Scientist: The site on this ATP synthase epsilon chain, from Alphaproteobacteria, mixes nonpolar strand residues with acidic side chains. How can a minibinder cover the oily surface without stranding those charges away from water?

Target: MSDLIKINIVTPLELLKSKETKMSVLPGSEGDLGVMSRHTPLMTLLNRGVIKLFDENNSLSDKIAVDGGVADISEEGITVLSERAEIIGSNSSNKQILEEKINDLNLKLKKPEIAEDKTLKDELEFLNFVLEKSN

Starting binder: SLKKILKKINKKDKFSRKNFNIIKRVLRIVEKIVESDDDLTKEEKRKKSRKLIRQLKKFLRRHFKKNNLDPKVLEEILDYIDKEEKKIIN

Predicted complex (target, then binder):
């Protein structure tokens, strides 16, 4: 308990995840970074990648895909800011929902007036990354 | 707009490229919250923005303190965030 560290993962839409963890592995711009309680304070950029959370039993408890971002590591915990993030679920229902979103975006991007929308293209690219990491 | 604020930050500060990139990403997240003008009611937008904006401001204050960055620039960024948050509410 005393060796847990809190992580908050924030997007423009929501506080996506807030959890006490024994360790968080972050996709830092200079390589994967494992963060436990009492880690030296640090601010760093994140790559597109997967944040892995480990519970007090050292078991992988959560995977969260992020599309780049910023991490602030302090004595108070870890704050991750990202423009896009998705919780990676392991069950077939979550995969089906993700595939439906991808199909919807593909249909929208087939329309000529939307085909050049960079925001939608970036979202589609990220969701494909999430799907890849769900396998 | 966000581009104006970023030009002002570049002009006034002695930021490393890393610090500038961090500020740029935080401001882009603020812009995305403000630009979220979907079908939500005024109260739904307020609830959506309030906690996230608070966390973003806390992050910015800590970043400026840790890196000994110009507090007048921080004040301008926080003022921008306040003005844009009011647009979400109104």
């Amino acid at each position: 308990m005393s060796d847990l560290i809190k992580i908050n993962i924030v997007t423009p839409l929501e506080l996506l995840k807030s959890k006490e963890t024994k360790m968080s592995v972050l996709p830092g711009s200079e390589g994967d970074l494992g963060v436990m309680s009492r880690h030296t304070p640090l601010m760093t950029l994140l790559n597109r990648g997967v944040i892995k959370l480990f519970d007090e039993n050292n078991s992988l408890s959560d995977k969260i895909a992020v599309d780049g971002g910023v991490a602030d590591i302090s004595e108070e915990g870890i704050t991750v800011l990202s423009e896009r993030a998705e919780i990676i679920g392991s069950n077939s229902s979550n995969k089906q929902i993700l595939e439906e979103k991808i199909n919807d975006l593909n249909l929208k991007l087939k329309k000529p007036e939307i085909a050049e929308d960079k925001t939608l293209k970036d979202e589609l690219e990220f969701l494909n990354f999430v799907l890849e990491k769900s396998n | 707009s966000l581009k104006k604020i970023l030009k002002k930050i570049n002009k006034k500060d002695k930021f490393s490229r890393k610090n500038f990139n961090i500020i740029k990403r935080v401001l882009r997240i603020v812009e995305k919250i403000v630009e979220s003008d979907d079908d939500l009611t005024k109260e739904e937008k307020r609830k959506k923005s309030r906690k996230l904006i608070r966390q973003l401001k806390k992050f910015l204050r800590r970043h400026f303190k840790k890196n000994n960055l110009d507090p007048k620039v921080l004040e301008e960024i926080l003022d921008y965030i306040d003005k844009e948050e009011k647009k979400i509410i109104n």

Colleague: Every structure and binding effect here is computed, not measured. The starting binder, our first parent sequence, has no reliable placement on the target.

Scientist: What happens with L to F at position 52, R to V at position 62 and K to L at position 66, all in binder helix 3?

Colleague: The candidate scores about level with the parent sequence, which stays. The helix becomes more hydrophobic but finds no convincing place to dock.

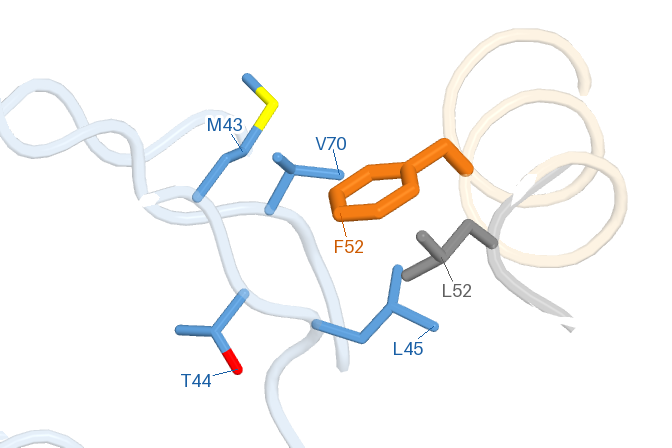
L to F at position 52 near target M43, T44, L45 and V70, with the old binder overlaid on the new pose (old side chain gray, new orange, target blue). Throughout, dashed lines are the polar contacts of just the one model drawn; the text counts only contacts that most of the models share.

Scientist: And L to Y at position 6 in helix 1, with I to L at position 22 in helix 2?

Colleague: Computed binding goes down, so neither is kept. Docking remains uncertain, leaving no contacts to explain why.

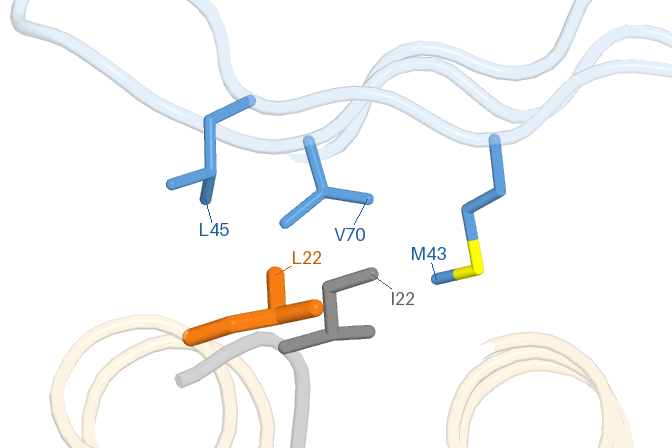
I to L at position 22, with target M43, L45 and V70.

Scientist: What about R to E at position 28 in helix 2, plus F to Y at position 59 and K to L at position 66 in helix 3?

Colleague: This candidate scores below the parent sequence and is dropped. Losing positive charge might suit an acidic site poorly, but there is no dependable pose to check.

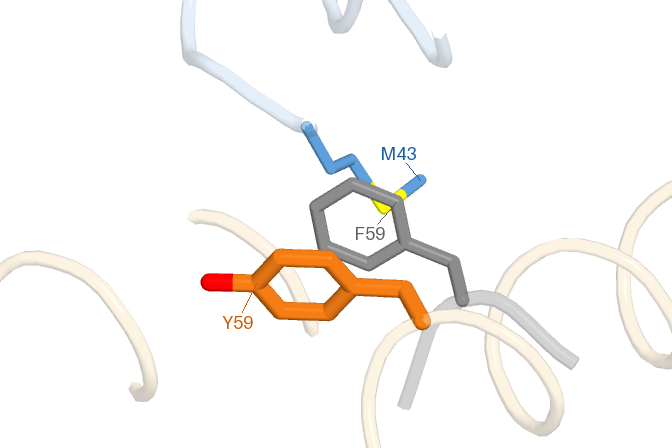
F to Y at position 59 near target M43, with the old binder overlaid on the new pose.

Scientist: Suppose F to Y at position 59 comes with I to F at position 29 in helix 2 and S to R at position 36 in a loop?

Colleague: Predicted affinity rises sharply, and this becomes the parent sequence. A defined interface appears: binder F29 nestles against target V10, T11, P12, L81 and S82, binder R36 meets target L13, and binder Y59 rests on target M43. A broad aromatic ring plausibly suits that largely nonpolar patch, though no mutation can take sole credit.

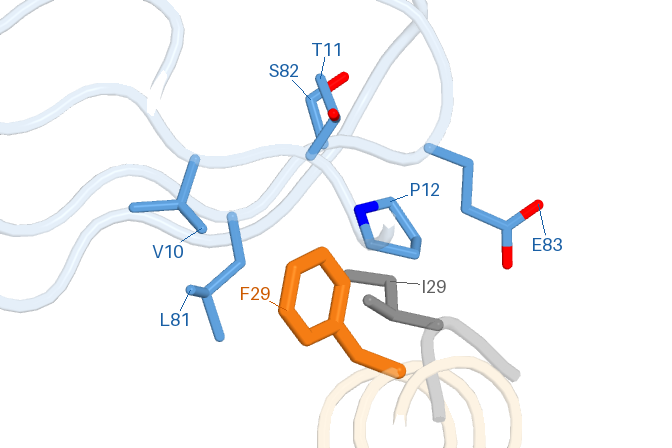
I to F at position 29, with target V10, T11, P12, L81 and S82.

Scientist: How do I to L at position 22 and I to V at position 33, both in helix 2, fare?

Colleague: The candidate is predicted to bind far worse and is discarded. Binder I22 lay against target M43 and L45, and binder I33 grazed target P12. With one reshaped and the other shortened, the pose becomes unreliable.

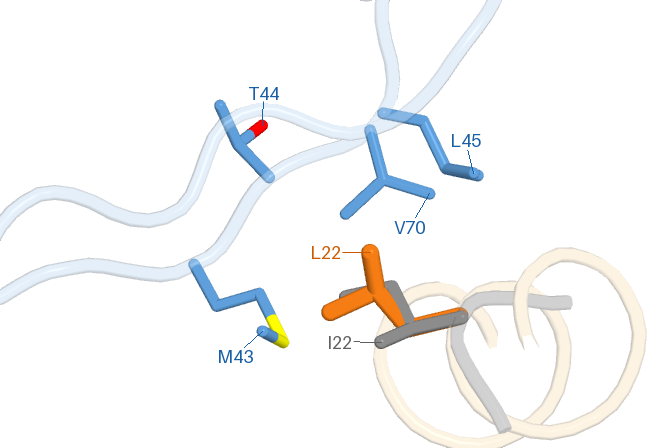
I to L at position 22, with target M43, T44, L45 and V70.

Scientist: And R to Q at position 25, in helix 2?

Colleague: Computed binding goes up, giving a new parent sequence. Both side chains touch target L45 and V70, so the contacts don't explain it. Perhaps a neutral residue is cheaper to bury against these hydrocarbons.

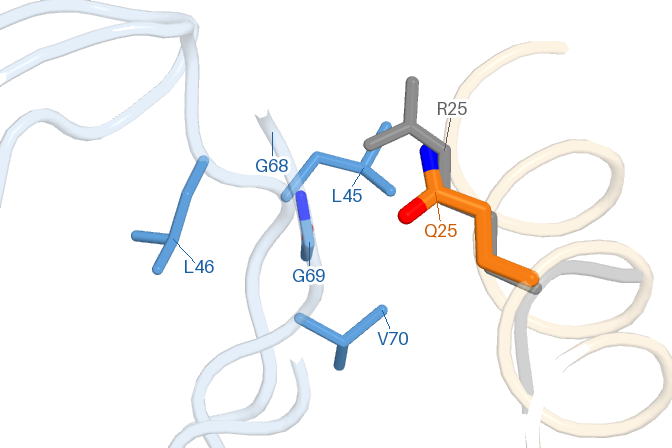
R to Q at position 25, with target L45, G69 and V70.

Scientist: With that glutamine present, what about I to L at position 22 and I to V at position 33?

Colleague: Predicted affinity falls steeply, and the parent sequence stands. Binder I22 covered target M43 and L45, and binder I33 sat on target P12; the candidate has no settled position.

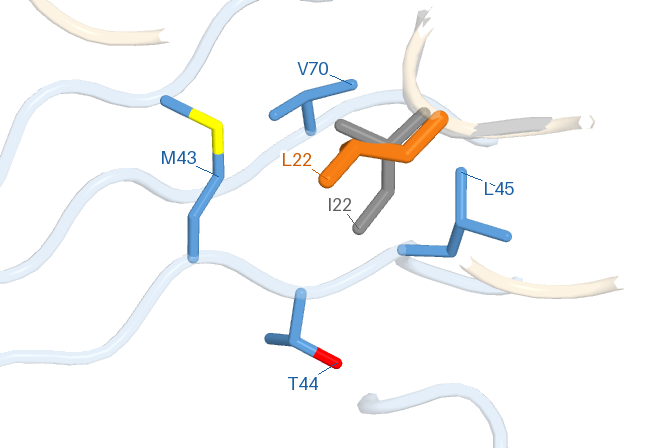
I to L at position 22, beside target M43, T44, L45 and V70.

Scientist: What comes of N to D at position 21 in helix 2, with Y to L at position 59 and R to E at position 62 in helix 3?

Colleague: It scores far below the parent sequence and is set aside. Those residues touched target L45, M43 and P41, respectively, and docking is now uncertain. Added negative charge near an acidic surface could be responsible, as could the lost ring.

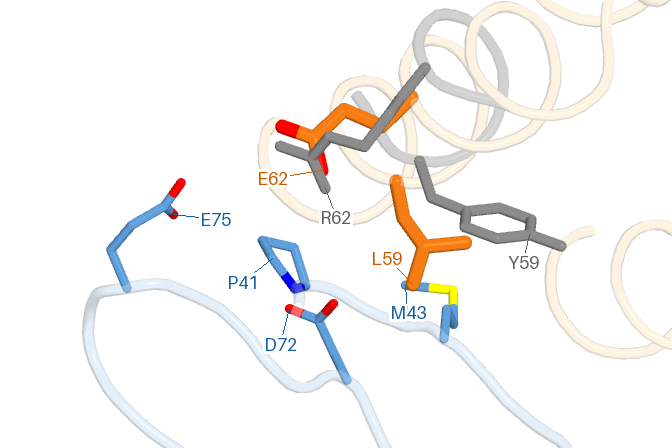
Y to L at position 59 and R to E at position 62, overlaid on the earlier pose, with target P41, M43, D72 and E75.

Scientist: And I to L at position 22 alone?

Colleague: Computed binding drops a long way, so isoleucine stays. This mutation suffices to unsettle the pose. Leucine is the same size but branches farther from the backbone, suggesting that shape matters against target M43 and L45.

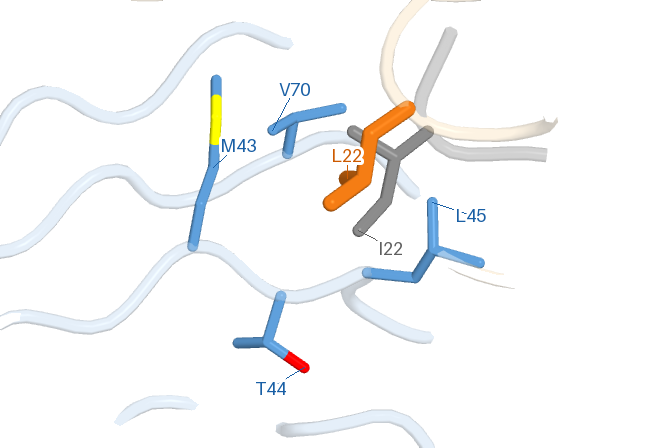
I to L at position 22, near target M43, T44, L45 and V70.

Scientist: How about S to G at position 1, the binder's tip, and Q to K at position 55 in helix 3?

Colleague: The candidate is predicted to bind better and becomes the parent sequence. Binder Q55 only brushed target M43, D72 and T79, whereas K55 forms salt bridges with target D72 and E76. Binder Q25 loses target L45. Position 1 makes no lasting contact either way, so charge pairing is the likelier cause, though it isn't isolated.

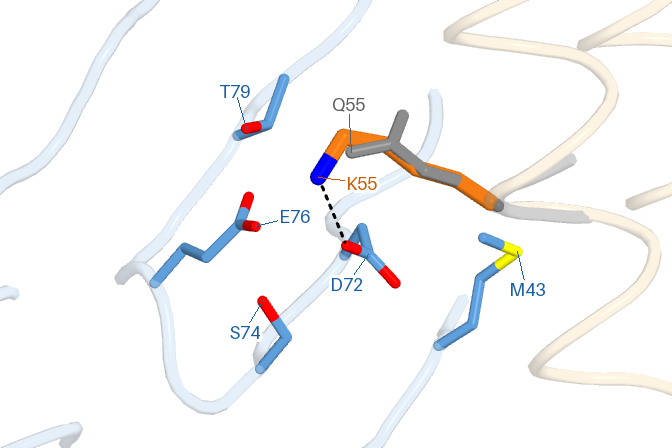
Q to K at position 55, with target M43, D72, E76 and T79.

Scientist: Now I to L at position 22, I to V at position 33 and, in helix 4, I to V at position 81?

Colleague: Predicted affinity falls heavily, and none is retained. Binder L22 adds target T44 to M43 and L45, but the shorter V33 only skims target P12. Binder N21 loses target L45, and binder Q25 trades target V70 for L45. Binder position 81 stays off the interface.

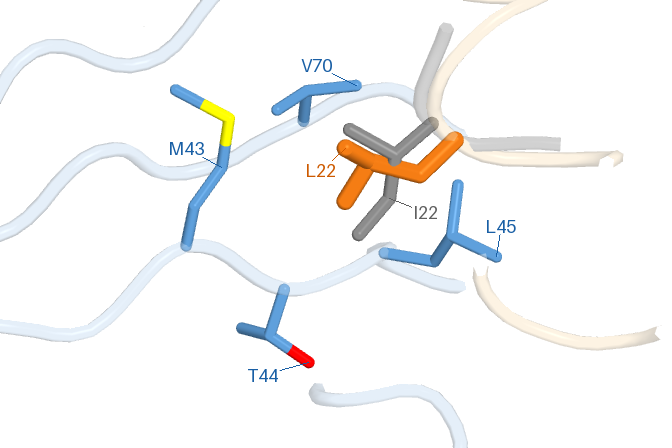
I to L at position 22, with target M43, T44, L45 and V70.

Scientist: What if I to L at position 22 and I to V at position 33 accompany K to L at position 66?

Colleague: That scores well below the parent sequence, which remains. Binder L22 additionally reaches target V70, V33 keeps target P12, and position 66 holds no contact. Target L45 exchanges binder N21 for Q25, and binder K32 gains a salt bridge with target E83. These contacts don't account for so large a loss.

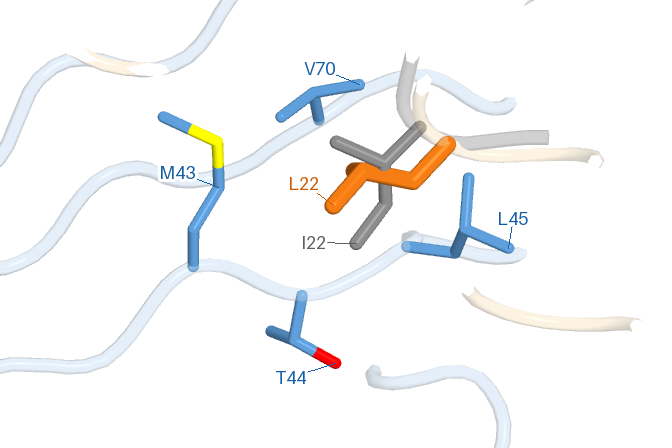
I to L at position 22, beside target M43, T44, L45 and V70.

Scientist: And I to L at position 22 by itself, in this parent sequence?

Colleague: It is predicted to bind much worse and isn't kept. Leucine touches target T44 and V70 as well as M43 and L45, while binder I33 loses target P12. It may shift helix 2, so touching more residues need not mean fitting better.

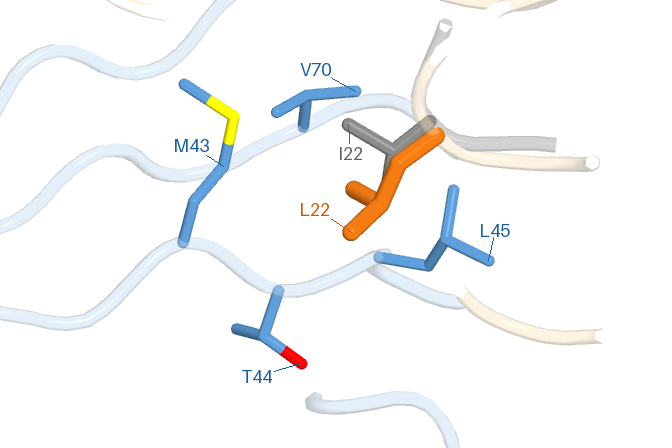
I to L at position 22, near target M43, T44, L45 and V70.

Scientist: What about I to L at position 22 with L to A at position 56 in helix 3?

Colleague: Computed binding goes far down, leaving the parent sequence unchanged. Binder I22 and, faintly, L56 both touched target M43; now no pose is dependable. Leucine at position 22 is damaging alone, so alanine's share is unclear.

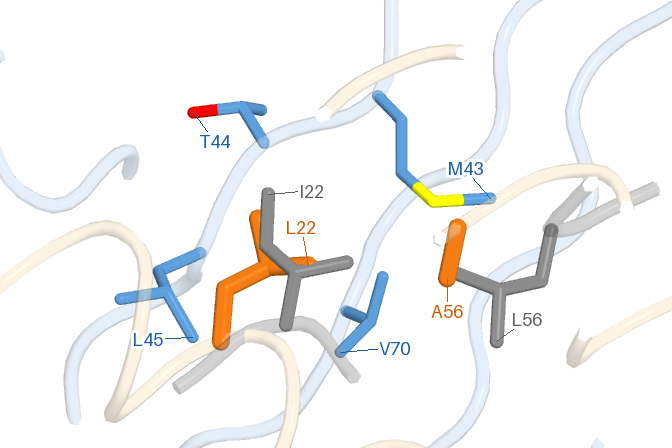
I to L at position 22 and L to A at position 56, with target M43, T44, L45 and V70.

Scientist: How do Q to L at position 25 and L to Y at position 52 fare?

Colleague: Predicted affinity rises, and both enter the parent sequence. Binder Q25 touched target G69 and V70, while L25 contacts only V70. Binder Y52 lies against target L81, as leucine did. Better nonpolar packing is plausible at either position, but their contributions can't be separated.

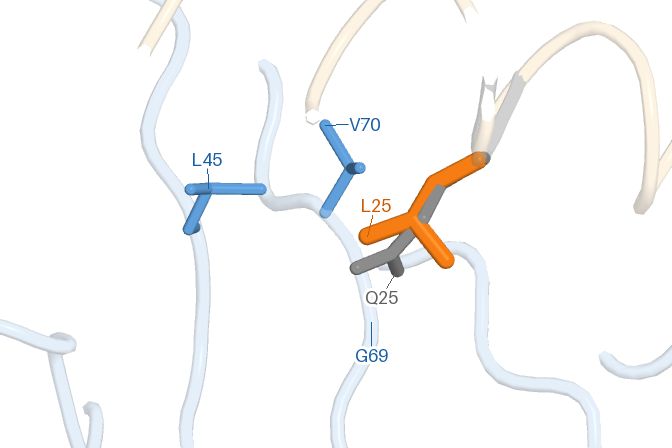
Q to L at position 25, with target L45, G69 and V70.

Scientist: And V to F at position 26 and I to F at position 33 in helix 2, with L to W at position 56?

Colleague: The candidate scores far below the parent sequence and is dropped. Binder V26 grazed target V70 and L81, I33 met target P12, and L56 brushed target M43. The rings may crowd these spaces, since the binder no longer docks convincingly.

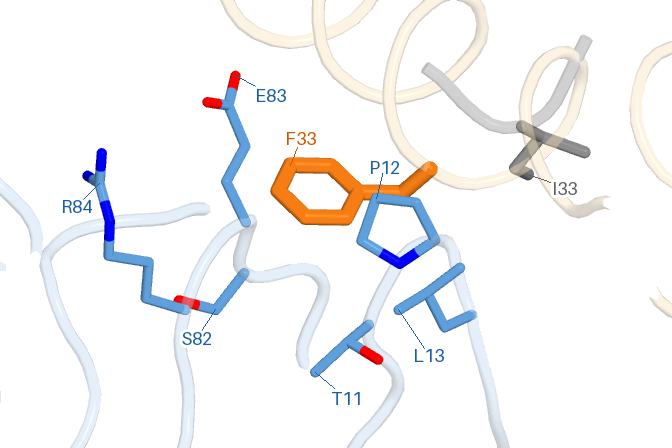
I to F at position 33, overlaid on the earlier pose, with target T11, P12 and L13.

Scientist: What about R to N at position 36, in the loop?

Colleague: Computed binding is essentially unchanged, and arginine stays. Both residues hydrogen-bond to the backbone of target P12 and lean on target L13, so positive charge seems dispensable here.

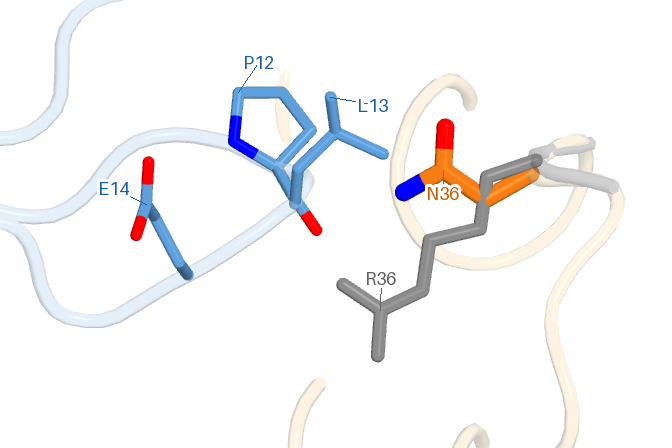
R to N at position 36, with target P12, L13 and E14.

Scientist: Which design comes out best overall?

Colleague: The one carrying G1, L25, F29, R36, Y52, K55 and Y59, which is predicted to bind far better than the start.

Final binder: GLKKILKKINKKDKFSRKNFNIIKLVLRFVEKIVERDDDLTKEEKRKKSRKYIRKLKKYLRRHFKKNNLDPKVLEEILDYIDKEEKKIIN

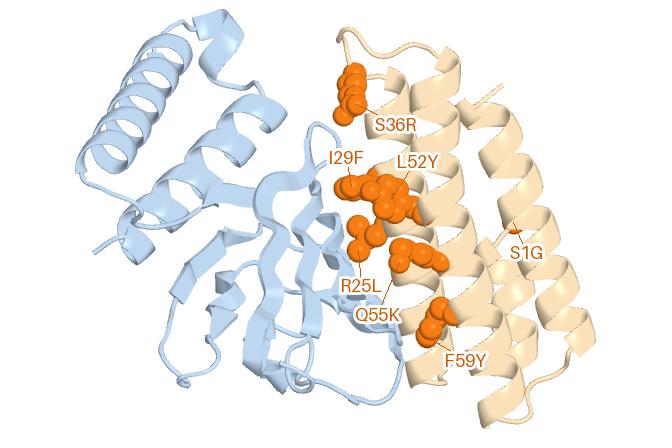
The final complex, with target pale blue, binder pale orange and side chains changed from the start as orange spheres.

Scientist: So what does this target want?

Colleague: The predictions favor a nonpolar center. On binder helix 2, I22 fits target M43 and L45, L25 meets target V70, aromatic F29 covers the patch around target P12 and L81, and I33 adjoins target P12. On helix 3, aromatic Y52 and Y59 cover target L81 and M43. Around that, they favor positive side chains: binder K14, R28, K55 and R62 pair with target E30, E83, D72 and E75, respectively. Binder position 36 accepts either hydrogen-bond donor tried.

They most clearly disfavor leucine at binder position 22. Less certainly, because those mutations came in groups, they argue against acids at binder positions 21, 28 and 62, and bulky rings at 26, 33 and 56.